# Shaping a minibinder against a DUF1844 protein

A phenylalanine juts from one helix of this target, a DUF1844 domain-containing protein from a Planctomycetota bacterium. Its ring anchors a hydrophobic patch, which a 78-residue minibinder covers with its first and third helices. Nothing here is measured: every structure and outcome is a computed prediction.

Target sequence: MAASDPGMPDPADAQPRTMTFLTFLRGLANEALIQFGSIPHPLTGERSVNLPYAAATVEILGILLDKSEGRRTPEEDEYLRTVVKSLGERLAKARAESAGTP

Starting binder: SEAARRYYQERINEIRAGAEYLFPDSPKALKLFRRMADEAEASGASPRTILEILLEVAEMADKEKKKKKKKKKKGGKN

Folding the sequences together gives this model.
């Protein structure tokens, strides 16, 4: 009777954390959504609005779109173009709501 | 507080990884970013500060390229 079940994978070898450009972009887009108050902050569970930070984050995504031109995978290109457009529209709406409401 | 530190450290790690993709042809810019980011992180800087450093370094690298192109194209336009 042999007890043989060696199942201890090395975490360093078995679980590479994939830190890609897409991961970075998704993190920024998520930060913008938090800053718009569109989703709650993961640490506090609270929603809050910080339009100056949201605007800066959207601008940063636009800069990254420009600086990464010609080097993006098809997935990165589609994602980045989509979020720059959609978050830009969200920013314009949020500014209109802030300016028009006491 | 421990959860907050871990959360912010992960945000910084994402930015550092993004920098590697942002400067594929400029190892000097990547090295400068890493040095400035290391100093800022040692001082307790937020992920936002690290991101701002990234963009500042990227802008400085772009300006240096444009400065050399501008000198190369010397010959004023009225």
């Amino acid at each position: 009777m042999a007890a043989s079940d060696p199942g201890m994978p090395d975490p360093a070898d078995a679980q590479p954390r994939t830190m890609t450009f897409l991961t970075f972009l998704r993190g920024l887009a998520n930060e913008a959504l938090i800053q718009f108050g569109s989703i709650p902050h993961p640490l506090t569970g609270e929603r809050s609005v910080n339009l100056p930070y949201a605007a800066a984050t959207v601008e940063i995504l636009g800069i990254l779109l420009d600086k990464s031109e010609g080097r993006r995978t098809p997935e990165e290109d589609e994602y980045l173009r989509t979020v720059v457009k959609s978050l830009g529209e969200r920013l314009a709406k949020a500014r209109a709501e802030s300016a028009g409401t006491p | 507080s421990e959860a907050a530190r871990r959360y912010y450290q992960e945000r910084i790690n994402e930015i550092r990884a993004g920098a590697e993709y942002l400067f594929p042809d400029s190892p000097k810019a990547l090295k400068l970013f890493r040095r400035m980011a290391d100093e800022a992180e040692a001082s307790g800087a937020s992920p936002r500060t690290i991101l701002e450093i990234l963009l500042e370094v990227a802008e400085m690298a772009d300006k240096e390229k444009k400065k050399k192109k501008k000198k190369k194209k010397k010959g004023g336009k009225n």

That phenylalanine is the target's F24. Each variant below is compared with the parent sequence, the best design up to that point, and every swap is in the binder.

## The hydrophobic patch and its edges

A quick pass on R48L with L51F: the pair seems to hurt predicted binding badly. Both sit on helix 3, where R48 hydrogen-bonds to the target's T57 and L51 nestles against its F24, L28 and I60. Leucine cannot make that bond, and phenylalanine may crowd the patch. The variant has no reliable docking position, so the cause stays open.

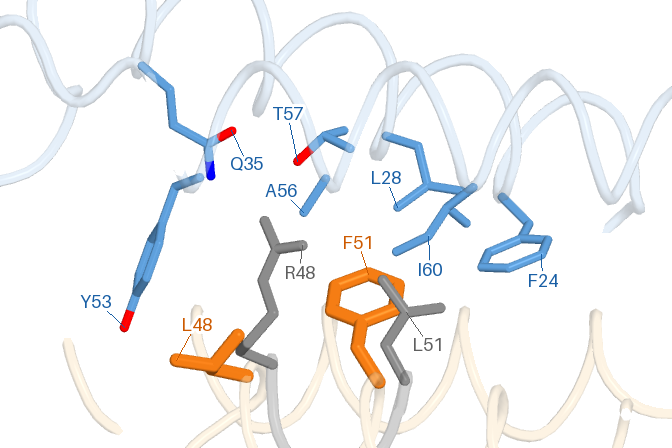
R48L and L51F overlaid on the parent's pose near target F24, L28, T57 and I60, with old side chains gray, new ones orange and target residues blue. Throughout, dashed lines are the polar contacts of just the one model drawn; a bond that most other predictions lack is treated as absent in the text.

The bottom line on L22M with L51G is much poorer predicted binding. In the parent, L22 on helix 1 leans on the target's L64. Methionine is a fairly mild substitute, while glycine strips away the side chain at 51 and tends to loosen helices. That makes L51G the likelier culprit, though the variant never settles into a pose that could show it.

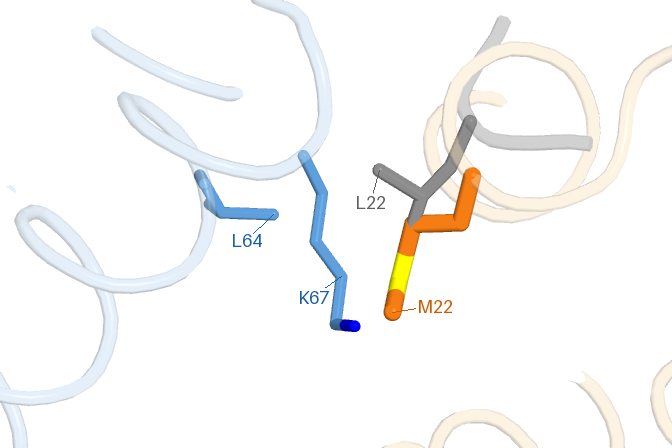
L22M overlaid on the parent's pose, beside target L64 and K67.

For predicted binding to the target, Y7L is neutral. This helix 1 tyrosine hydrogen-bonds to the target's E31 and rests on its H41, P42 and L43 loop. Leucine keeps only the L43 contact, which suggests that the hydroxyl and ring are dispensable. The parent keeps Y7.

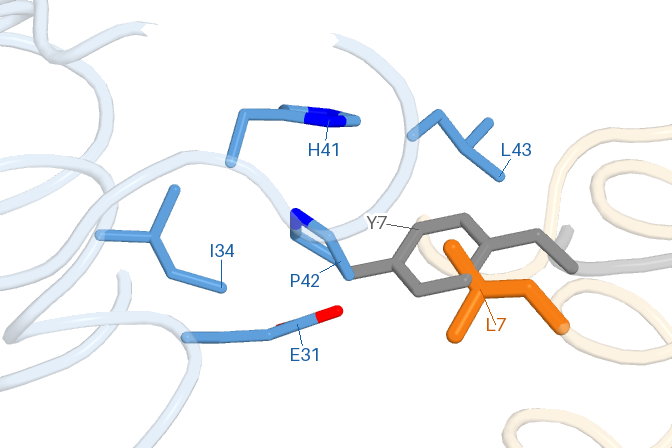
Y7L with target E31, I34, H41, P42 and L43.

The expected outcome of G18R with R48E is a large loss of binding, with no dependable pose. G18 on helix 1 just grazes the target's F21 and F24, and there may be little room for arginine. Glutamate at 48 reverses the charge and cannot donate arginine's hydrogen bond to the target's T57. Either swap could be responsible.

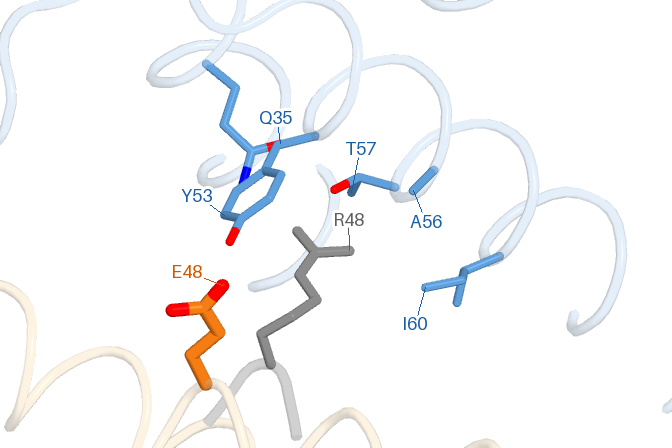
R48E overlaid on the parent's pose, near target Q35, Y53, A56, T57 and I60.

## Along helix 1

With Q9R and F23L, this binder is predicted to grip the target better. Neither helix 1 position touches the target consistently, before or after, so contacts do not explain the gain. The binder's own fold may benefit. Both swaps enter the parent sequence.

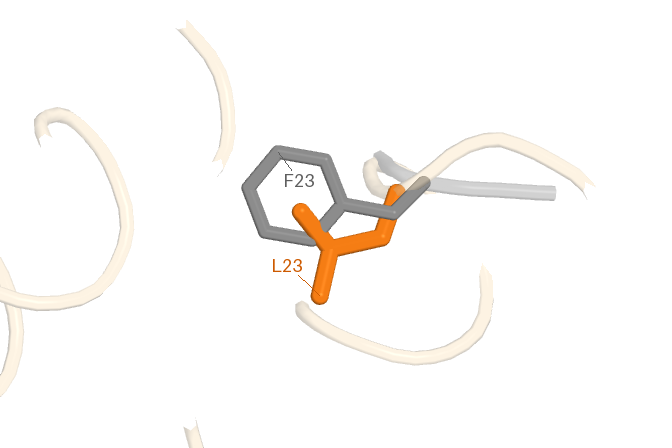
F23L, with no target residue close enough to draw.

A quick pass on N13A with Y21H: together they seem to help predicted binding. Position 13 still lies against the target's M19, and position 21 against its T20 and F21. Elsewhere, the binder's L22 now reaches the target's S68, while the binder's K65 comes near the like-charged target R71. Alanine suits a helix better than asparagine, and the smaller histidine may let the binder settle differently, but neither can be credited alone. Both are carried forward.

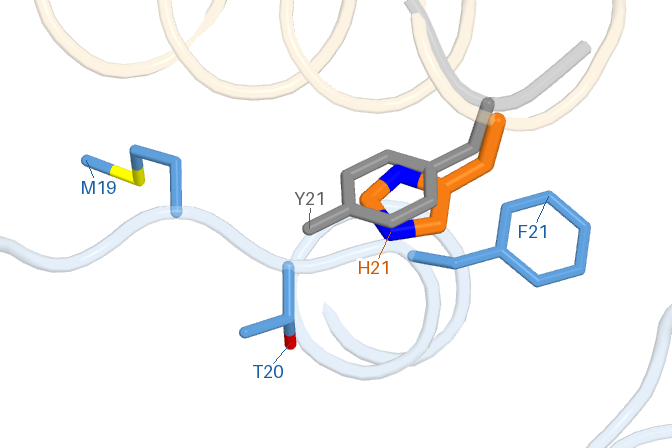
Y21H beside target M19, T20 and F21.

The bottom line on L22Y with L23Y is far poorer predicted binding. In the current parent, L22 fits among the target's F21, L64, K67 and S68, and its backbone hydrogen-bonds to R71, which the binder's L23 only brushes. Two tyrosines may be too bulky for this end of the helix, though the variant yields no trustworthy pose to check.

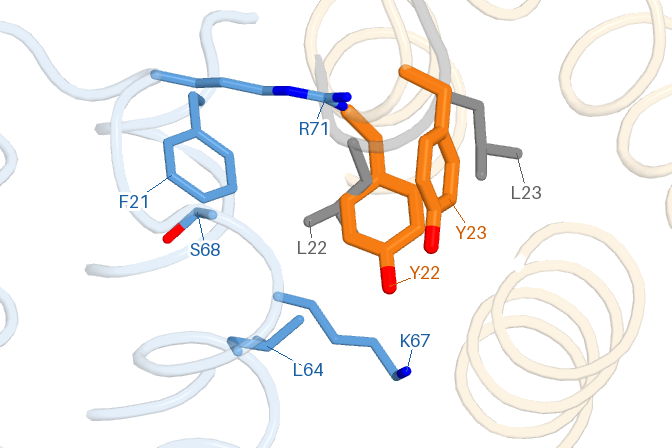
L22Y and L23Y overlaid on the parent's pose, near target F21, L64, K67, S68 and R71.

## Around the binder's E14 and E59

For predicted binding, E14L with E59G is strongly detrimental. On helix 1, leucine keeps the contacts that E14 makes with the target's M19 and T23. On helix 3, glycine gives up the salt bridge between E59 and the target's K67 and may also weaken the helix. The visible damage is at 59, although E14L could contribute.

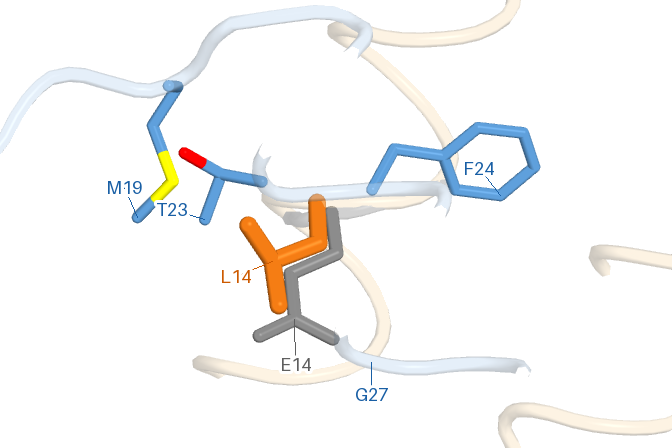
E14L with target M19, T23, F24 and G27.

The expected outcome of E59S alone is a loss of binding to the target. Serine is short and uncharged, so the salt bridge with the target's K67 dwindles to a glancing contact. This swap isolates position 59 and suggests that its negative charge and reach matter.

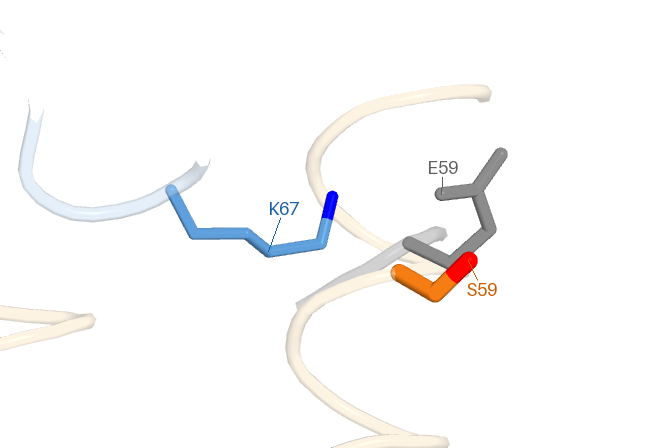
E59S beside target K67.

With E14D and E59R, this binder is predicted to grip the target far worse. The shorter aspartate leaves the target's M19 and only skims T23 and F24. Arginine puts a positive charge near the target's K67, hardly touching it or I63. The damage also spreads: the binder's Y7 loses target H41, its A58 loses target K67, and its D25 loses a salt bridge with target R71. Charge repulsion and shorter reach could both play a part.

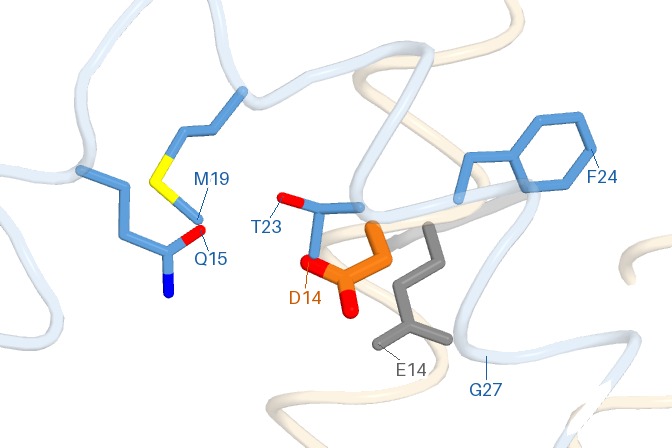
E14D with target Q15, M19, T23, F24 and G27.

## Near the target's E31 and R71

A quick pass on R11K: it seems neutral for predicted binding. This helix 1 arginine only grazes the target's E31, and lysine likewise skims E31 and G27. The charge is unchanged and neither side chain engages firmly, so a tie makes sense. R11 stays.

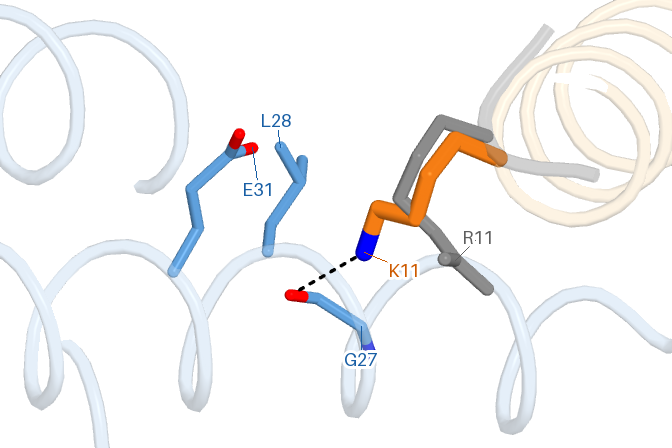
R11K near target G27, L28 and E31.

The bottom line on P24A is improved predicted binding. The proline, in the loop after helix 1, rests against the target's R71, whereas alanine scarcely touches it. Less contact does not explain a gain, but removing proline's backbone constraint may help the loop position its neighbours. A24 joins the parent sequence.

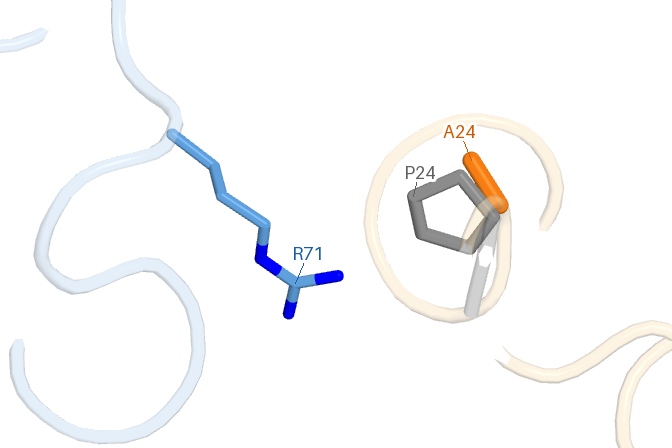
P24A beside target R71.

For predicted binding, R11K on this updated parent is neutral. Here arginine has no lasting target contact, while lysine lies against the target's E31 and forms a salt bridge with it. Meanwhile the binder's Y8 loses the target's L43. The two changes may cancel, or an exposed salt bridge may simply be worth little. The parent keeps R11.

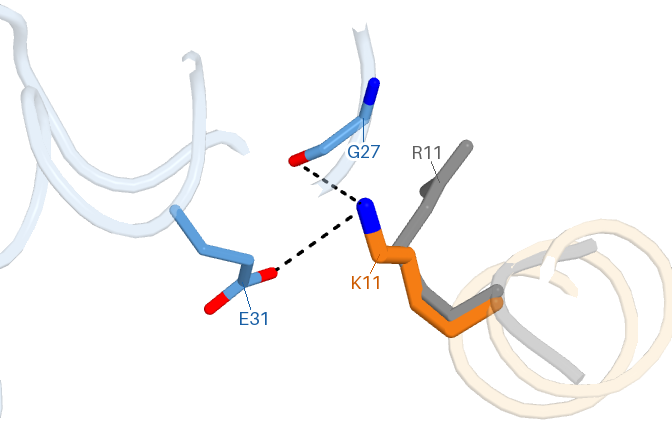
R11K near target G27 and E31.

## The centre and the outer surface

The expected outcome of I15V with K65R is a large loss of binding. I15 on helix 1 presses on the target's F24, and valine is a carbon shorter and less comfortable in a helix. K65 on helix 3 sits near the target's R71, where arginine would keep the like charge and add bulk. Both swaps look conservative, yet no convincing pose remains, and the blame cannot be divided.

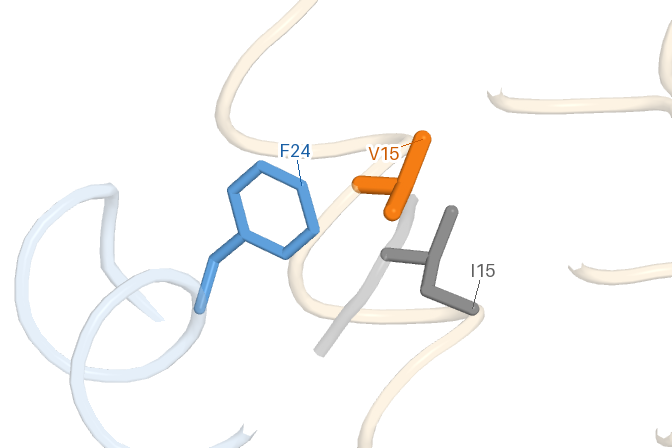
I15V overlaid on the parent's pose, beside target F24.

With R6A, this binder is predicted to grip the target about the same. Neither residue at this helix 1 position engages the target consistently, so there is little to lose or gain. R6 stays.

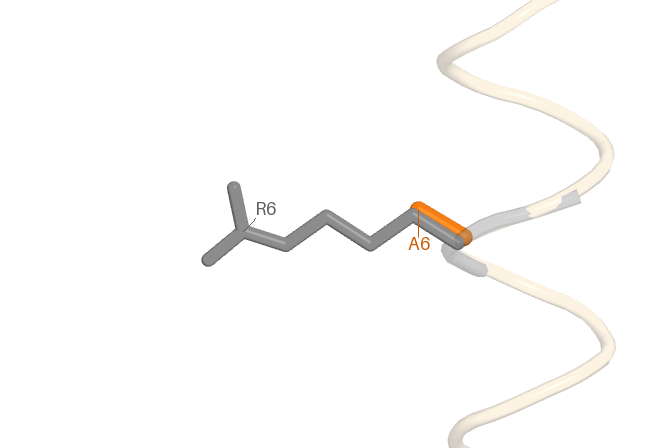
R6A, with no target residue close enough to draw.

A quick pass on K77N: it seems to leave predicted binding unchanged. The position lies in the binder's C-terminal tail, with no stable target contact as lysine or asparagine. The swap is not kept.

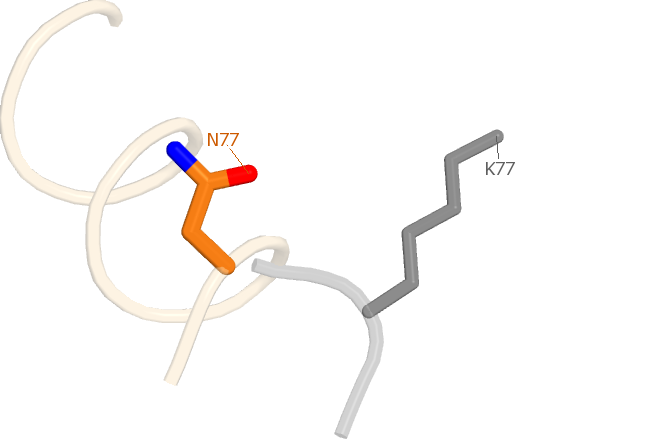
K77N with the old binder overlaid on the new pose and no target residue close enough to draw.

The bottom line on E10V with E20R is no real change in predicted binding. On helix 1, valine drops E10's faint contact with the target's M19, while arginine at 20, previously an unengaged position, hydrogen-bonds to the M19 backbone. The new bond brings no net gain in this pairing, and neither swap is kept.

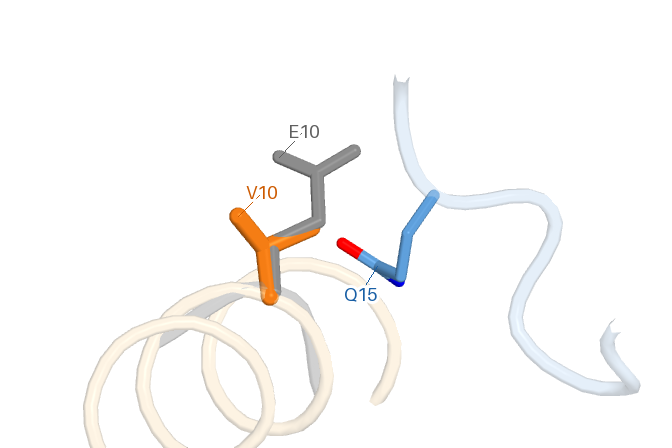
E10V near target Q15.

## The whole interface

The best design carries Q9R, N13A, Y21H, F23L and P24A. It is predicted to bind far better than the start, with a confidently modelled interface.

Final binder: SEAARRYYRERIAEIRAGAEHLLADSPKALKLFRRMADEAEASGASPRTILEILLEVAEMADKEKKKKKKKKKKGGKN

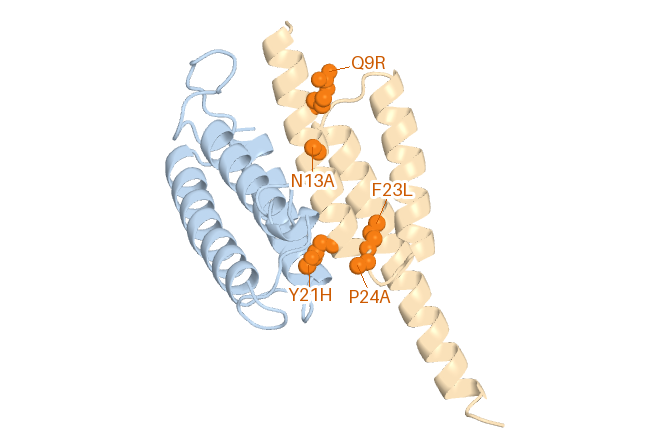
The final complex, with the target pale blue, the binder pale orange and side chains that differ from the start as orange spheres.

The predictions favor a hydrophobic centre of medium-sized aliphatic side chains. The binder's I15, L51 and L54 cover the target's F24, L51 and L55 meet its I60, and L22 sits against its L64, K67 and S68. Variants that enlarge or shrink 15, 22 or 51 fare badly, as do those replacing R48, the partner of target T57. All carry a second swap, so these positions call for caution without being individually proven.

Around that centre, the predictions favor acidic side chains facing the target's positive charges: E59 and D62 for K67, and D25 for R71. The evidence is clearest for E59. On helix 1, the best design has E14 reaching target M19 and T23, H21 against target F21 and bonded to the R71 backbone, and A4, Y7 and Y8 on the target's L43 loop, where leucine also serves at 7.

The predicted gains come from the margins, including alanine in place of proline at 24, while the swaps tried at 6, 10, 11, 20 and 77 make little difference. The changes to avoid are losing or reversing the charge at 59, putting glycine into helix 3, and adding bulk at 18, 22 or 51.